Designing a minibinder for an HPr family phosphocarrier protein

The target is an HPr family phosphocarrier protein from Planctomycetota.

Target sequence: MTADTLRQTVTITNPQGFHMRPMAAFVEAARLFPGCTVTVTRSGMVPVDGKSMLSLMGLVAVQGAEVLLEVSGPGAGEALSALVHVFHRNFDEE

Starting binder: SDAEFKRLLDEAAPFPDTPDEMEREYRAALRRLLREGIISRRQYRRGRRFVRRLARKLRRAARAAQ

A model of the two together, with the target as the first chain:
């Protein structure tokens, strides 16, 4: 039996990129699922911890960047949905 | 380790809104950790350089977006 990891790519669409306001919302949402592992990968970089503000800041994900969200653990589907929603909600507000 | 150091900073500072605020808040957090004896002066200097480098990276990205 293999561990199930759910994956989804999101594209950063807003002009300011994945800046600190949506990033903080993402971290807060990810931390609501303590049993889940959340990793974020920008193309060409090593995966980083999606529950770490410092690690996410290091991605420097500008407009047009694609990031891969990977979630595993109990409730991974709900966690992934919440995290994708953070992107959609925060980018619509910019 | 780098991972543990990042965890300490993530827990010690509020989430910043801008690169300037990030540099300011994380420098203040590093000073508190040094004062409380949680990190050494060597770790403090490493952290100051790390935070400054990250802030520069973030400012550069923000300028390119304009």
């Amino acid at each position: 039996m293999t561990a199930d990891t759910l994956r989804q790519t999101v594209t950063i669409t807003n002009p300011q990129g994945f800046h600190m306001r949506p990033m903080a919302a993402f971290v807060e949402a990810a931390r609501l699922f303590p049993g889940c592992t959340v990793t974020v990968t920008r193309s060409g970089m090593v995966p980083v911890d999606g529950k770490s503000m410092l690690s996410l800041m290091g991605l420097v994900a500008v407009q047009g960047a694609e990031v891969l969200l990977e979630v595993s653990g109990p409730g991974a589907g709900e966690a992934l949905s919440a995290l994708v929603h953070v992107f959609h909600r925060n980018f619509d507000e910019e | 380790s780098d991972a543990e150091f990042k965890r300490l900073l993530d827990e010690a500072a509020p989430f910043p809104d801008t690169p300037d605020e990030m540099e300011r808040e994380y420098r203040a957090a590093l000073r508190r950790l040094l004062r409380e004896g949680i990190i050494s002066r060597r770790q403090y200097r490493r952290g100051r350089r790390f935070v400054r480098r990250l802030a520069r990276k973030l400012r550069r990205a923000a300028r390119a977006a304009q």

All structures and outcomes here are computed predictions, judged at the binding interface, and none is measured.

1. Q: The binder's Lys6 (helix 1) and Phe50 (helix 3) both rest against target Leu54. What is the net effect on binding of Lys6Pro with Phe50Tyr?

A: A predicted net gain, so this variant becomes the parent sequence, the best so far and the base for further mutations. Both new residues still touch target Leu54. Binder Arg7 gains a salt bridge to target Asp49, and binder Asp10 now packs against target Met53. Proline may stiffen the early part of helix 1, but neither mutation can be credited alone.

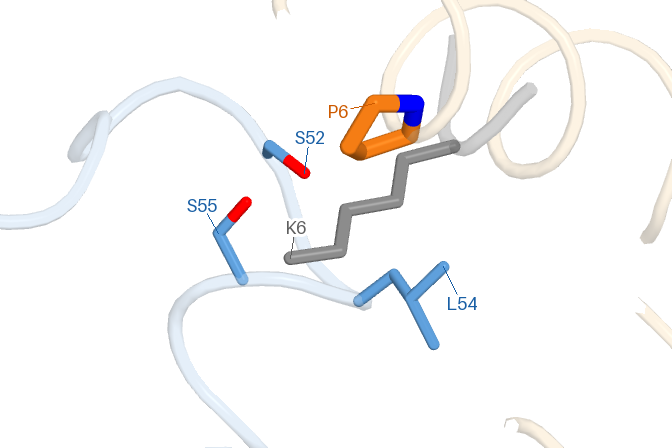
Lys6Pro near target Ser52, Leu54 and Ser55, with the old side chain gray, the new one orange and target residues blue. In every panel, a dashed line is a polar contact in that particular model; the discussion ignores those that don't recur across predictions.

2. Q: Binder Asp10 (helix 1) hydrogen-bonds to target Ser52 and the backbone of Met53 and Leu54, while binder Tyr26 (helix 2) touches target Leu54 and Met57. How would Asp10Glu with Tyr26Phe fare?

A: Likely far worse than the parent sequence. Both residues keep their contacts, and Glu10 even adds a salt bridge to target Arg31, so the contacts don't explain the loss. The longer acid may fit less comfortably, or the tyrosine hydroxyl may matter.

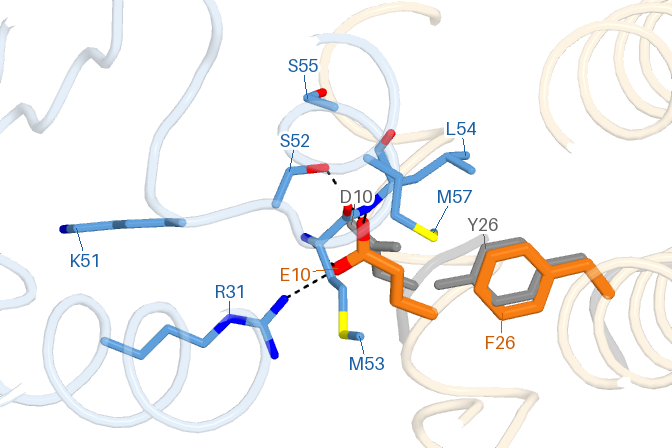
Asp10Glu and Tyr26Phe with target Arg31, Ser52, Met53, Leu54 and Met57.

3. Q: Binder Arg7 (helix 1) pairs with target Asp49, touches Lys51 and Ser52, and lies near the like-charged Arg31. The binder's own Leu54 (helix 3) meets target Met57. Would you keep Arg7Lys with Leu54Met, or drop it?

A: Drop it; predicted binding suffers badly. Met54 reaches target Met57 and Gly58, but Lys7 makes no lasting contact. Charge alone may not replace arginine's reach and broad hydrogen-bonding head, though the methionine could share the blame.

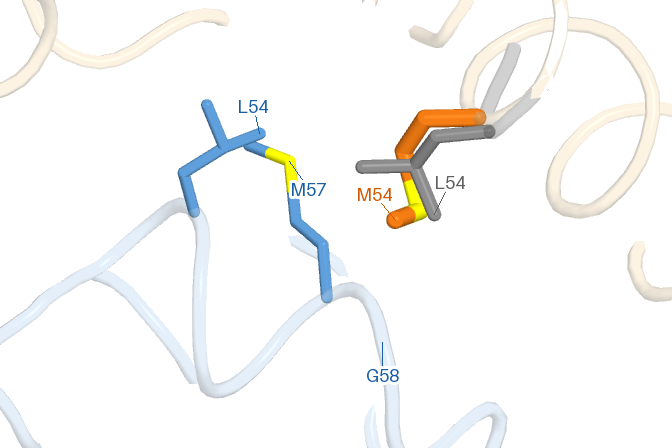
Binder Leu54Met beside target Leu54, Met57 and Gly58.

4. Q: Binder Phe15, in a loop, covers target Ala24, Val27 and Met53, and binder Pro19 (helix 2) touches target Met20. Does Phe15Ile with Pro19Tyr damage the interface?

A: Yes, binding likely suffers greatly. Both replacements keep the same partners, but binder Arg7 loses its salt bridge to target Asp49. Removing a proline at the start of helix 2 might shift the binder, although the two mutations' effects cannot be separated.

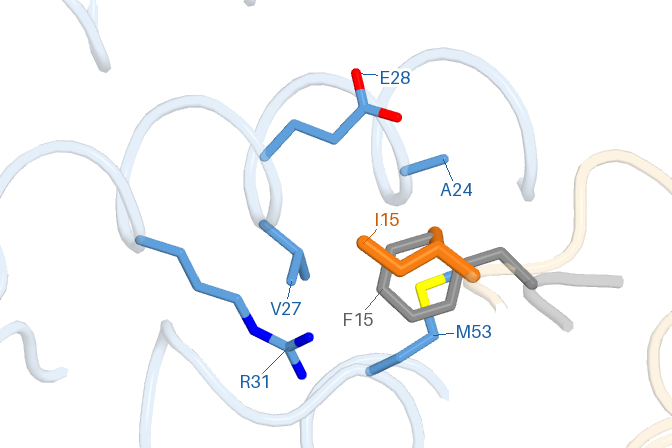
Phe15Ile facing target Ala24, Val27 and Met53.

5. Q: Binder Met22 (helix 2) lies against target Met57. What is your call on Met22Phe: keep, cut or indifferent?

A: Keep; modelled binding improves, and this is the new parent sequence. Phe22 touches target Met20 and Leu54 as well as Met57, and binder Leu54 now reaches target Gly58. A broad, rigid ring probably fills this hydrophobic patch better than a slender, flexible chain.

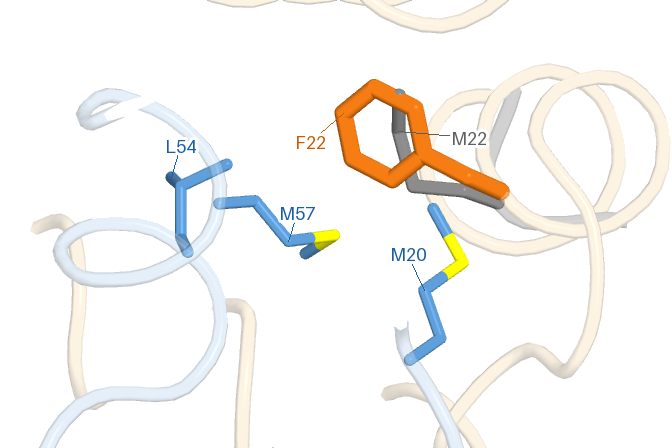
Met22Phe among target Met20, Leu54 and Met57.

6. Q: Binder Leu58 (helix 3) also contacts target Met57. Does Leu58Asp improve or worsen binding?

A: It is predicted to worsen it sharply. Asp58 touches target Met20 instead, while binder Tyr26 loses target Met57 and binder Leu54 loses target Gly58. A short, charged side chain probably cannot supply the nonpolar surface that these methionines favor.

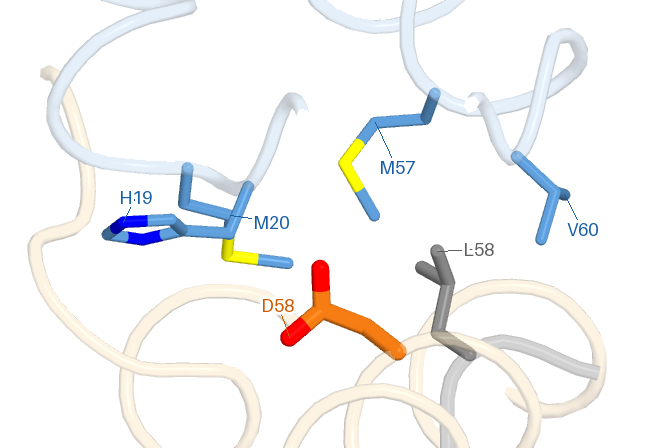
Leu58Asp near target His19, Met20, Met57 and Val60.

7. Q: Binder Arg7 forms a salt bridge with target Asp49, and binder Tyr26 lies on target Leu54 and Met57. What is the net effect of Arg7Lys with Tyr26Asn?

A: A large predicted loss. The model cannot place this variant reliably, so its contacts are unknown. Small, polar asparagine plausibly leaves the hydrophobic patch uncovered, but Arg7Lys has already appeared in another poor variant and may contribute.

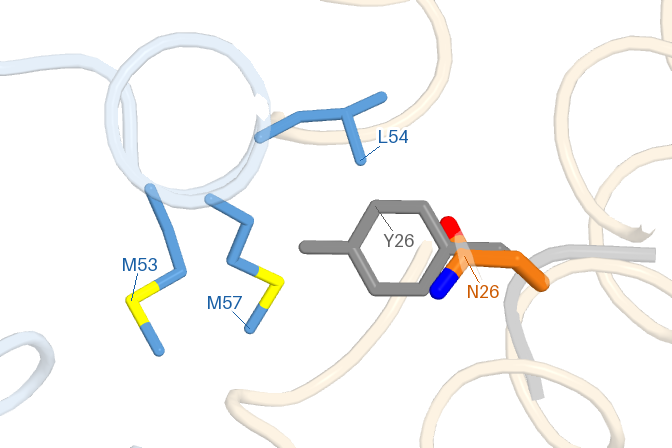
Tyr26Asn with target Met53, Leu54 and Met57.

8. Q: Binder Pro16, in the loop, touches target Met20 and Met57, and binder Leu58 touches Met57. Were the binder to carry Pro16Ala and Leu58Ser, how would it fare?

A: Likely much worse than the parent sequence. Ala16 only grazes target Met20, and Ser58 hardly reaches Met20 or Met57. Binder Phe15 picks up target Glu28, but binder Tyr26 and Leu54 lose the same contacts as with Leu58Asp. Shrinking both side chains probably leaves the methionines poorly covered.

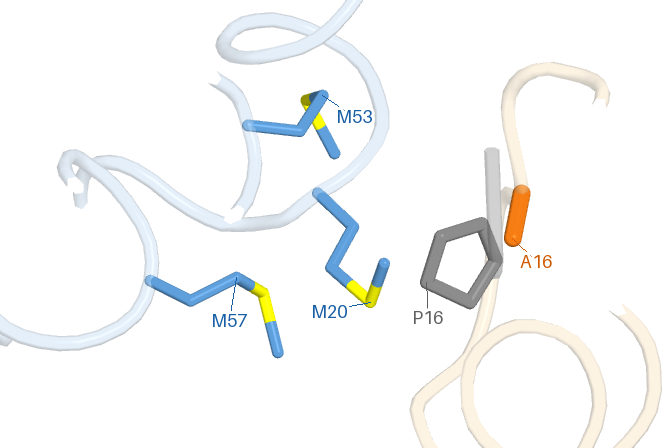
Pro16Ala beside target Met20, Met53 and Met57.

9. Q: Binder Arg7 pairs with target Asp49, while binder Asp17, in the loop, just brushes target Met20. Would you keep or drop Arg7Tyr with Asp17Ile?

A: Drop it; expected binding falls steeply. No trustworthy bound arrangement emerges. Tyrosine cannot form the salt bridge, which is one plausible cause, and isoleucine might also disturb the loop.

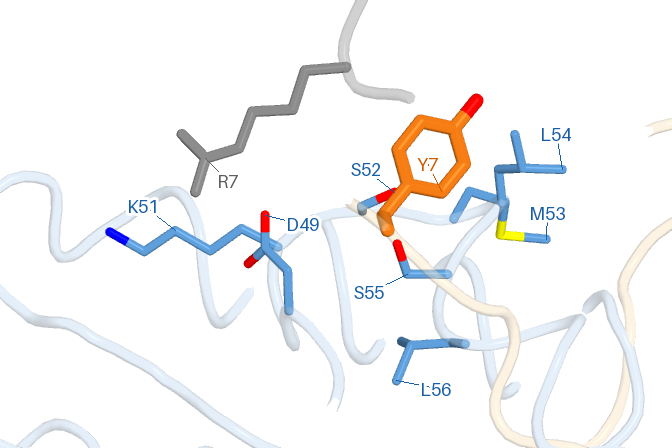
Arg7Tyr near target Asp49, Lys51 and Ser52, with the variant laid onto the earlier design's pose.

10. Q: Binder Phe15 sits against target Ala24, Val27 and Met53. Can you tell me whether Phe15Pro damages the interface?

A: No, binding likely holds, and the parent sequence stays as it is. Pro15 has no persistent contact with the target, so the ring appears dispensable. Perhaps proline makes up for the lost packing by stiffening the loop. This also casts suspicion on Pro19Tyr in variant 4, without proving it responsible.

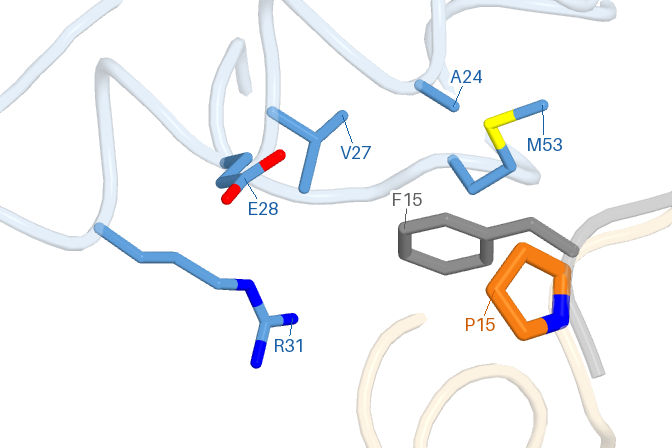
Phe15Pro opposite target Ala24, Val27 and Met53.

11. Q: Binder Asp2, in the N-terminal loop, and Ala3, in helix 1, make no regular contact with the target. Keep, cut or indifferent on Asp2Pro with Ala3Ile?

A: Keep; predicted binding improves, making this the parent sequence. Neither new residue settles against the target. Binder Arg7 gains contact with target Lys51, while binder Asp10 stops packing against target Leu54 but retains its hydrogen bonds. The contacts offer no clear explanation, and any benefit is probably indirect, through the positioning of helix 1.

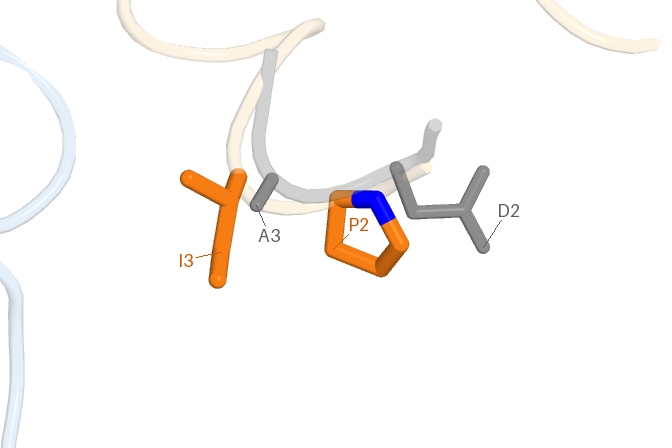
Asp2Pro and Ala3Ile, with no target residue close enough to be drawn.

12. Q: Binder Asp10 hydrogen-bonds to target Ser52 and the backbone of Met53 and Leu54, and binder Thr18, in the loop, skims target Met20. Does Asp10Glu with Thr18Ser improve or worsen binding?

A: It worsens it, by prediction. Glu10 keeps the hydrogen bonds and again pairs with target Arg31, and Ser18 still skims Met20. Binder Phe15 gains target Glu28, but binder Arg7 now lies near Arg31, a possible repulsion. Both glutamate variants fall behind, suggesting that the shorter aspartate fits better, though Asp10Glu is never tested alone.

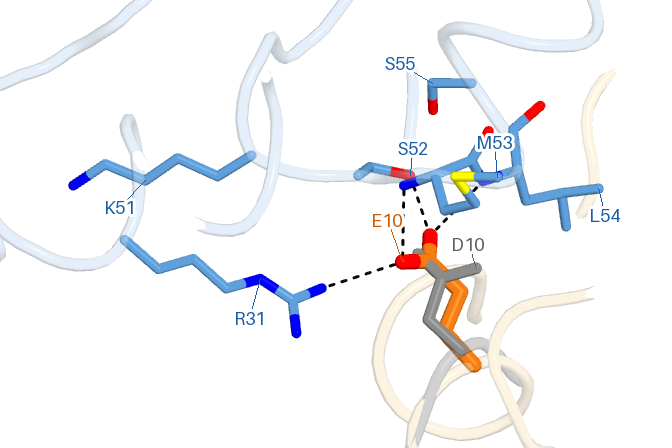
Asp10Glu with target Arg31, Ser52, Met53 and Leu54.

13. Q: Binder Pro16 nestles against target Met20, Met53 and Met57, and binder Phe22 against target Leu54 and Met57. What is the net effect of Pro16Trp with Phe22Leu?

A: A heavy loss in modelled binding. The variant's position on the target is too uncertain to read contacts from. Tryptophan may disrupt a loop shaped by compact proline, and leucine offers less surface than phenylalanine, so either could be responsible.

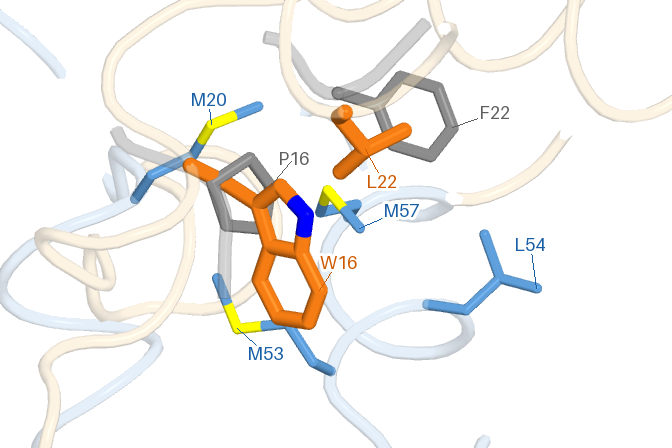
Pro16Trp and Phe22Leu near target Met20, Met53, Leu54 and Met57, with the variant laid onto the earlier design's pose.

14. Q: Binder Arg7 engages target Asp49 and Lys51, and binder Phe22 covers target Leu54 and Met57. How would Arg7Gln with Phe22Leu compare with the parent sequence?

A: Likely far worse. Gln7 loses the salt bridge and only brushes target Ser52, while Leu22 keeps Met57 but trades target Leu54 for Met20. Binder Leu54 loses target Gly58. New contacts from binder Asp10 to target Leu54, and from binder Leu58 to target Met20 and Val60, apparently cannot offset losing the charge and the ring together.

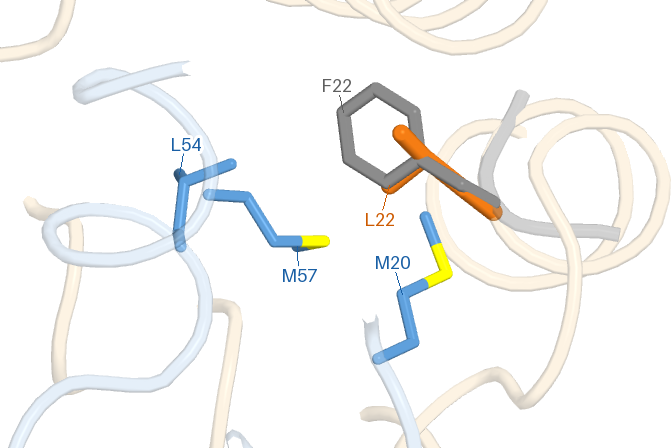
Phe22Leu among target Met20, Leu54 and Met57.

15. Q: In helix 3, binder Tyr50 touches target Leu54, and binder Ala61 lightly meets target Val60 and Val62. Would you keep or drop Tyr50Met with Ala61Gly?

A: Drop it; computed binding suffers severely. Met50 still touches target Leu54, but Gly61 has no stable contact. Binder Tyr26 loses target Met57, while binder Leu58 gains target Met20. The ring at position 50 may brace the neighboring side chains, and glycine may loosen the helix.

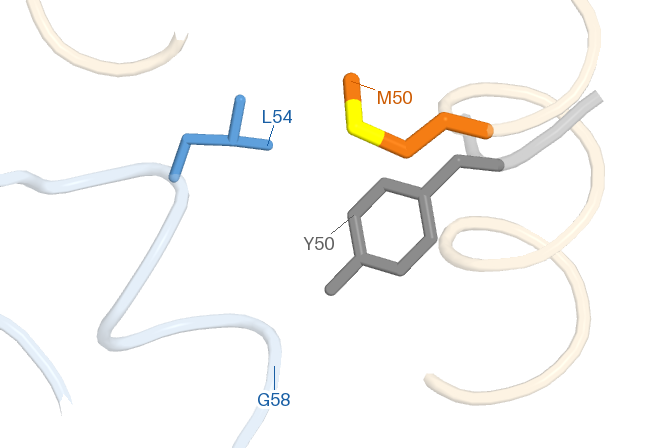
Tyr50Met beside target Leu54 and Gly58.

16. Q: In the parent sequence that now carries Pro2 and Ile3, binder Phe15 still covers target Ala24, Val27 and Met53. Does Phe15Pro damage this interface?

A: No, binding likely holds again, and the mutation is not carried forward. Pro15 gives up those contacts, while binder Asp10 regains its packing against target Leu54. The same result in two backgrounds suggests that this part of the target need not be covered.

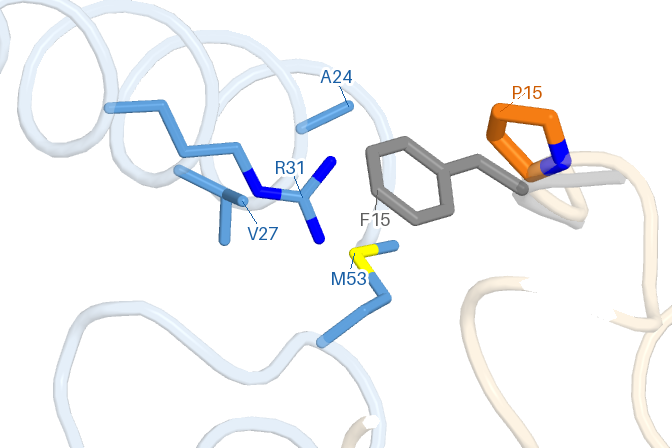
Phe15Pro across from target Ala24, Val27, Arg31 and Met53.

17. Q: Binder Pro16 contacts target Met20, Met53 and Met57. What is your call on Pro16Met?

A: Cut; predicted binding worsens greatly, and no dependable bound structure is found. This single mutation shows that being hydrophobic is not enough here. Since the alanine and tryptophan variants also fare poorly, proline's compact ring and fixed backbone probably hold the loop against the methionines.

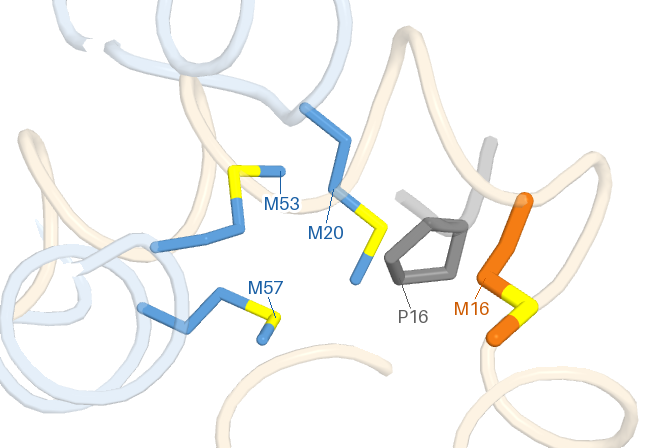
Pro16Met near target Met20, Met53 and Met57, with the variant laid onto the earlier design's pose.

The best design overall is variant 11, which carries Asp2Pro, Ala3Ile, Lys6Pro, Met22Phe and Phe50Tyr. It is predicted to bind far better than the starting binder, and its interface is modelled with confidence.

Final binder: SPIEFPRLLDEAAPFPDTPDEFEREYRAALRRLLREGIISRRQYRRGRRYVRRLARKLRRAARAAQ

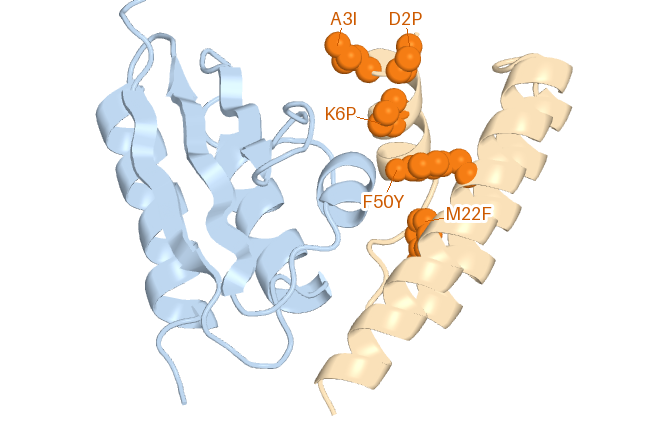
The whole final complex, with the target pale blue, the binder pale orange and the side chains that differ from the start as orange spheres.

The predictions favor a binder that covers target Leu54 and Met57, along with nearby Met20 and Met53, with close-fitting nonpolar side chains. On the binder, that means phenylalanine at 22, tyrosine at 26, an aromatic ring at 50, leucines at 54 and 58, and proline at 16, with Pro6 and Leu9 also resting on target Leu54. Single mutations support the choices at 16, 22 and 58, while the evidence for 26, 50 and 54 comes from paired changes.

Beside this patch, the predictions favor two polar anchors: binder Arg7 pairing with target Asp49, and binder Asp10 bonding to target Ser52 and the backbone of Met53 and Leu54. Every variant that replaces either falls behind, though each carries a second mutation. Binder position 15 accepts phenylalanine or proline. The models argue against replacing Pro16, putting small polar or charged residues on the hydrophobic patch, and assuming that a similar side chain or an extra salt bridge will help.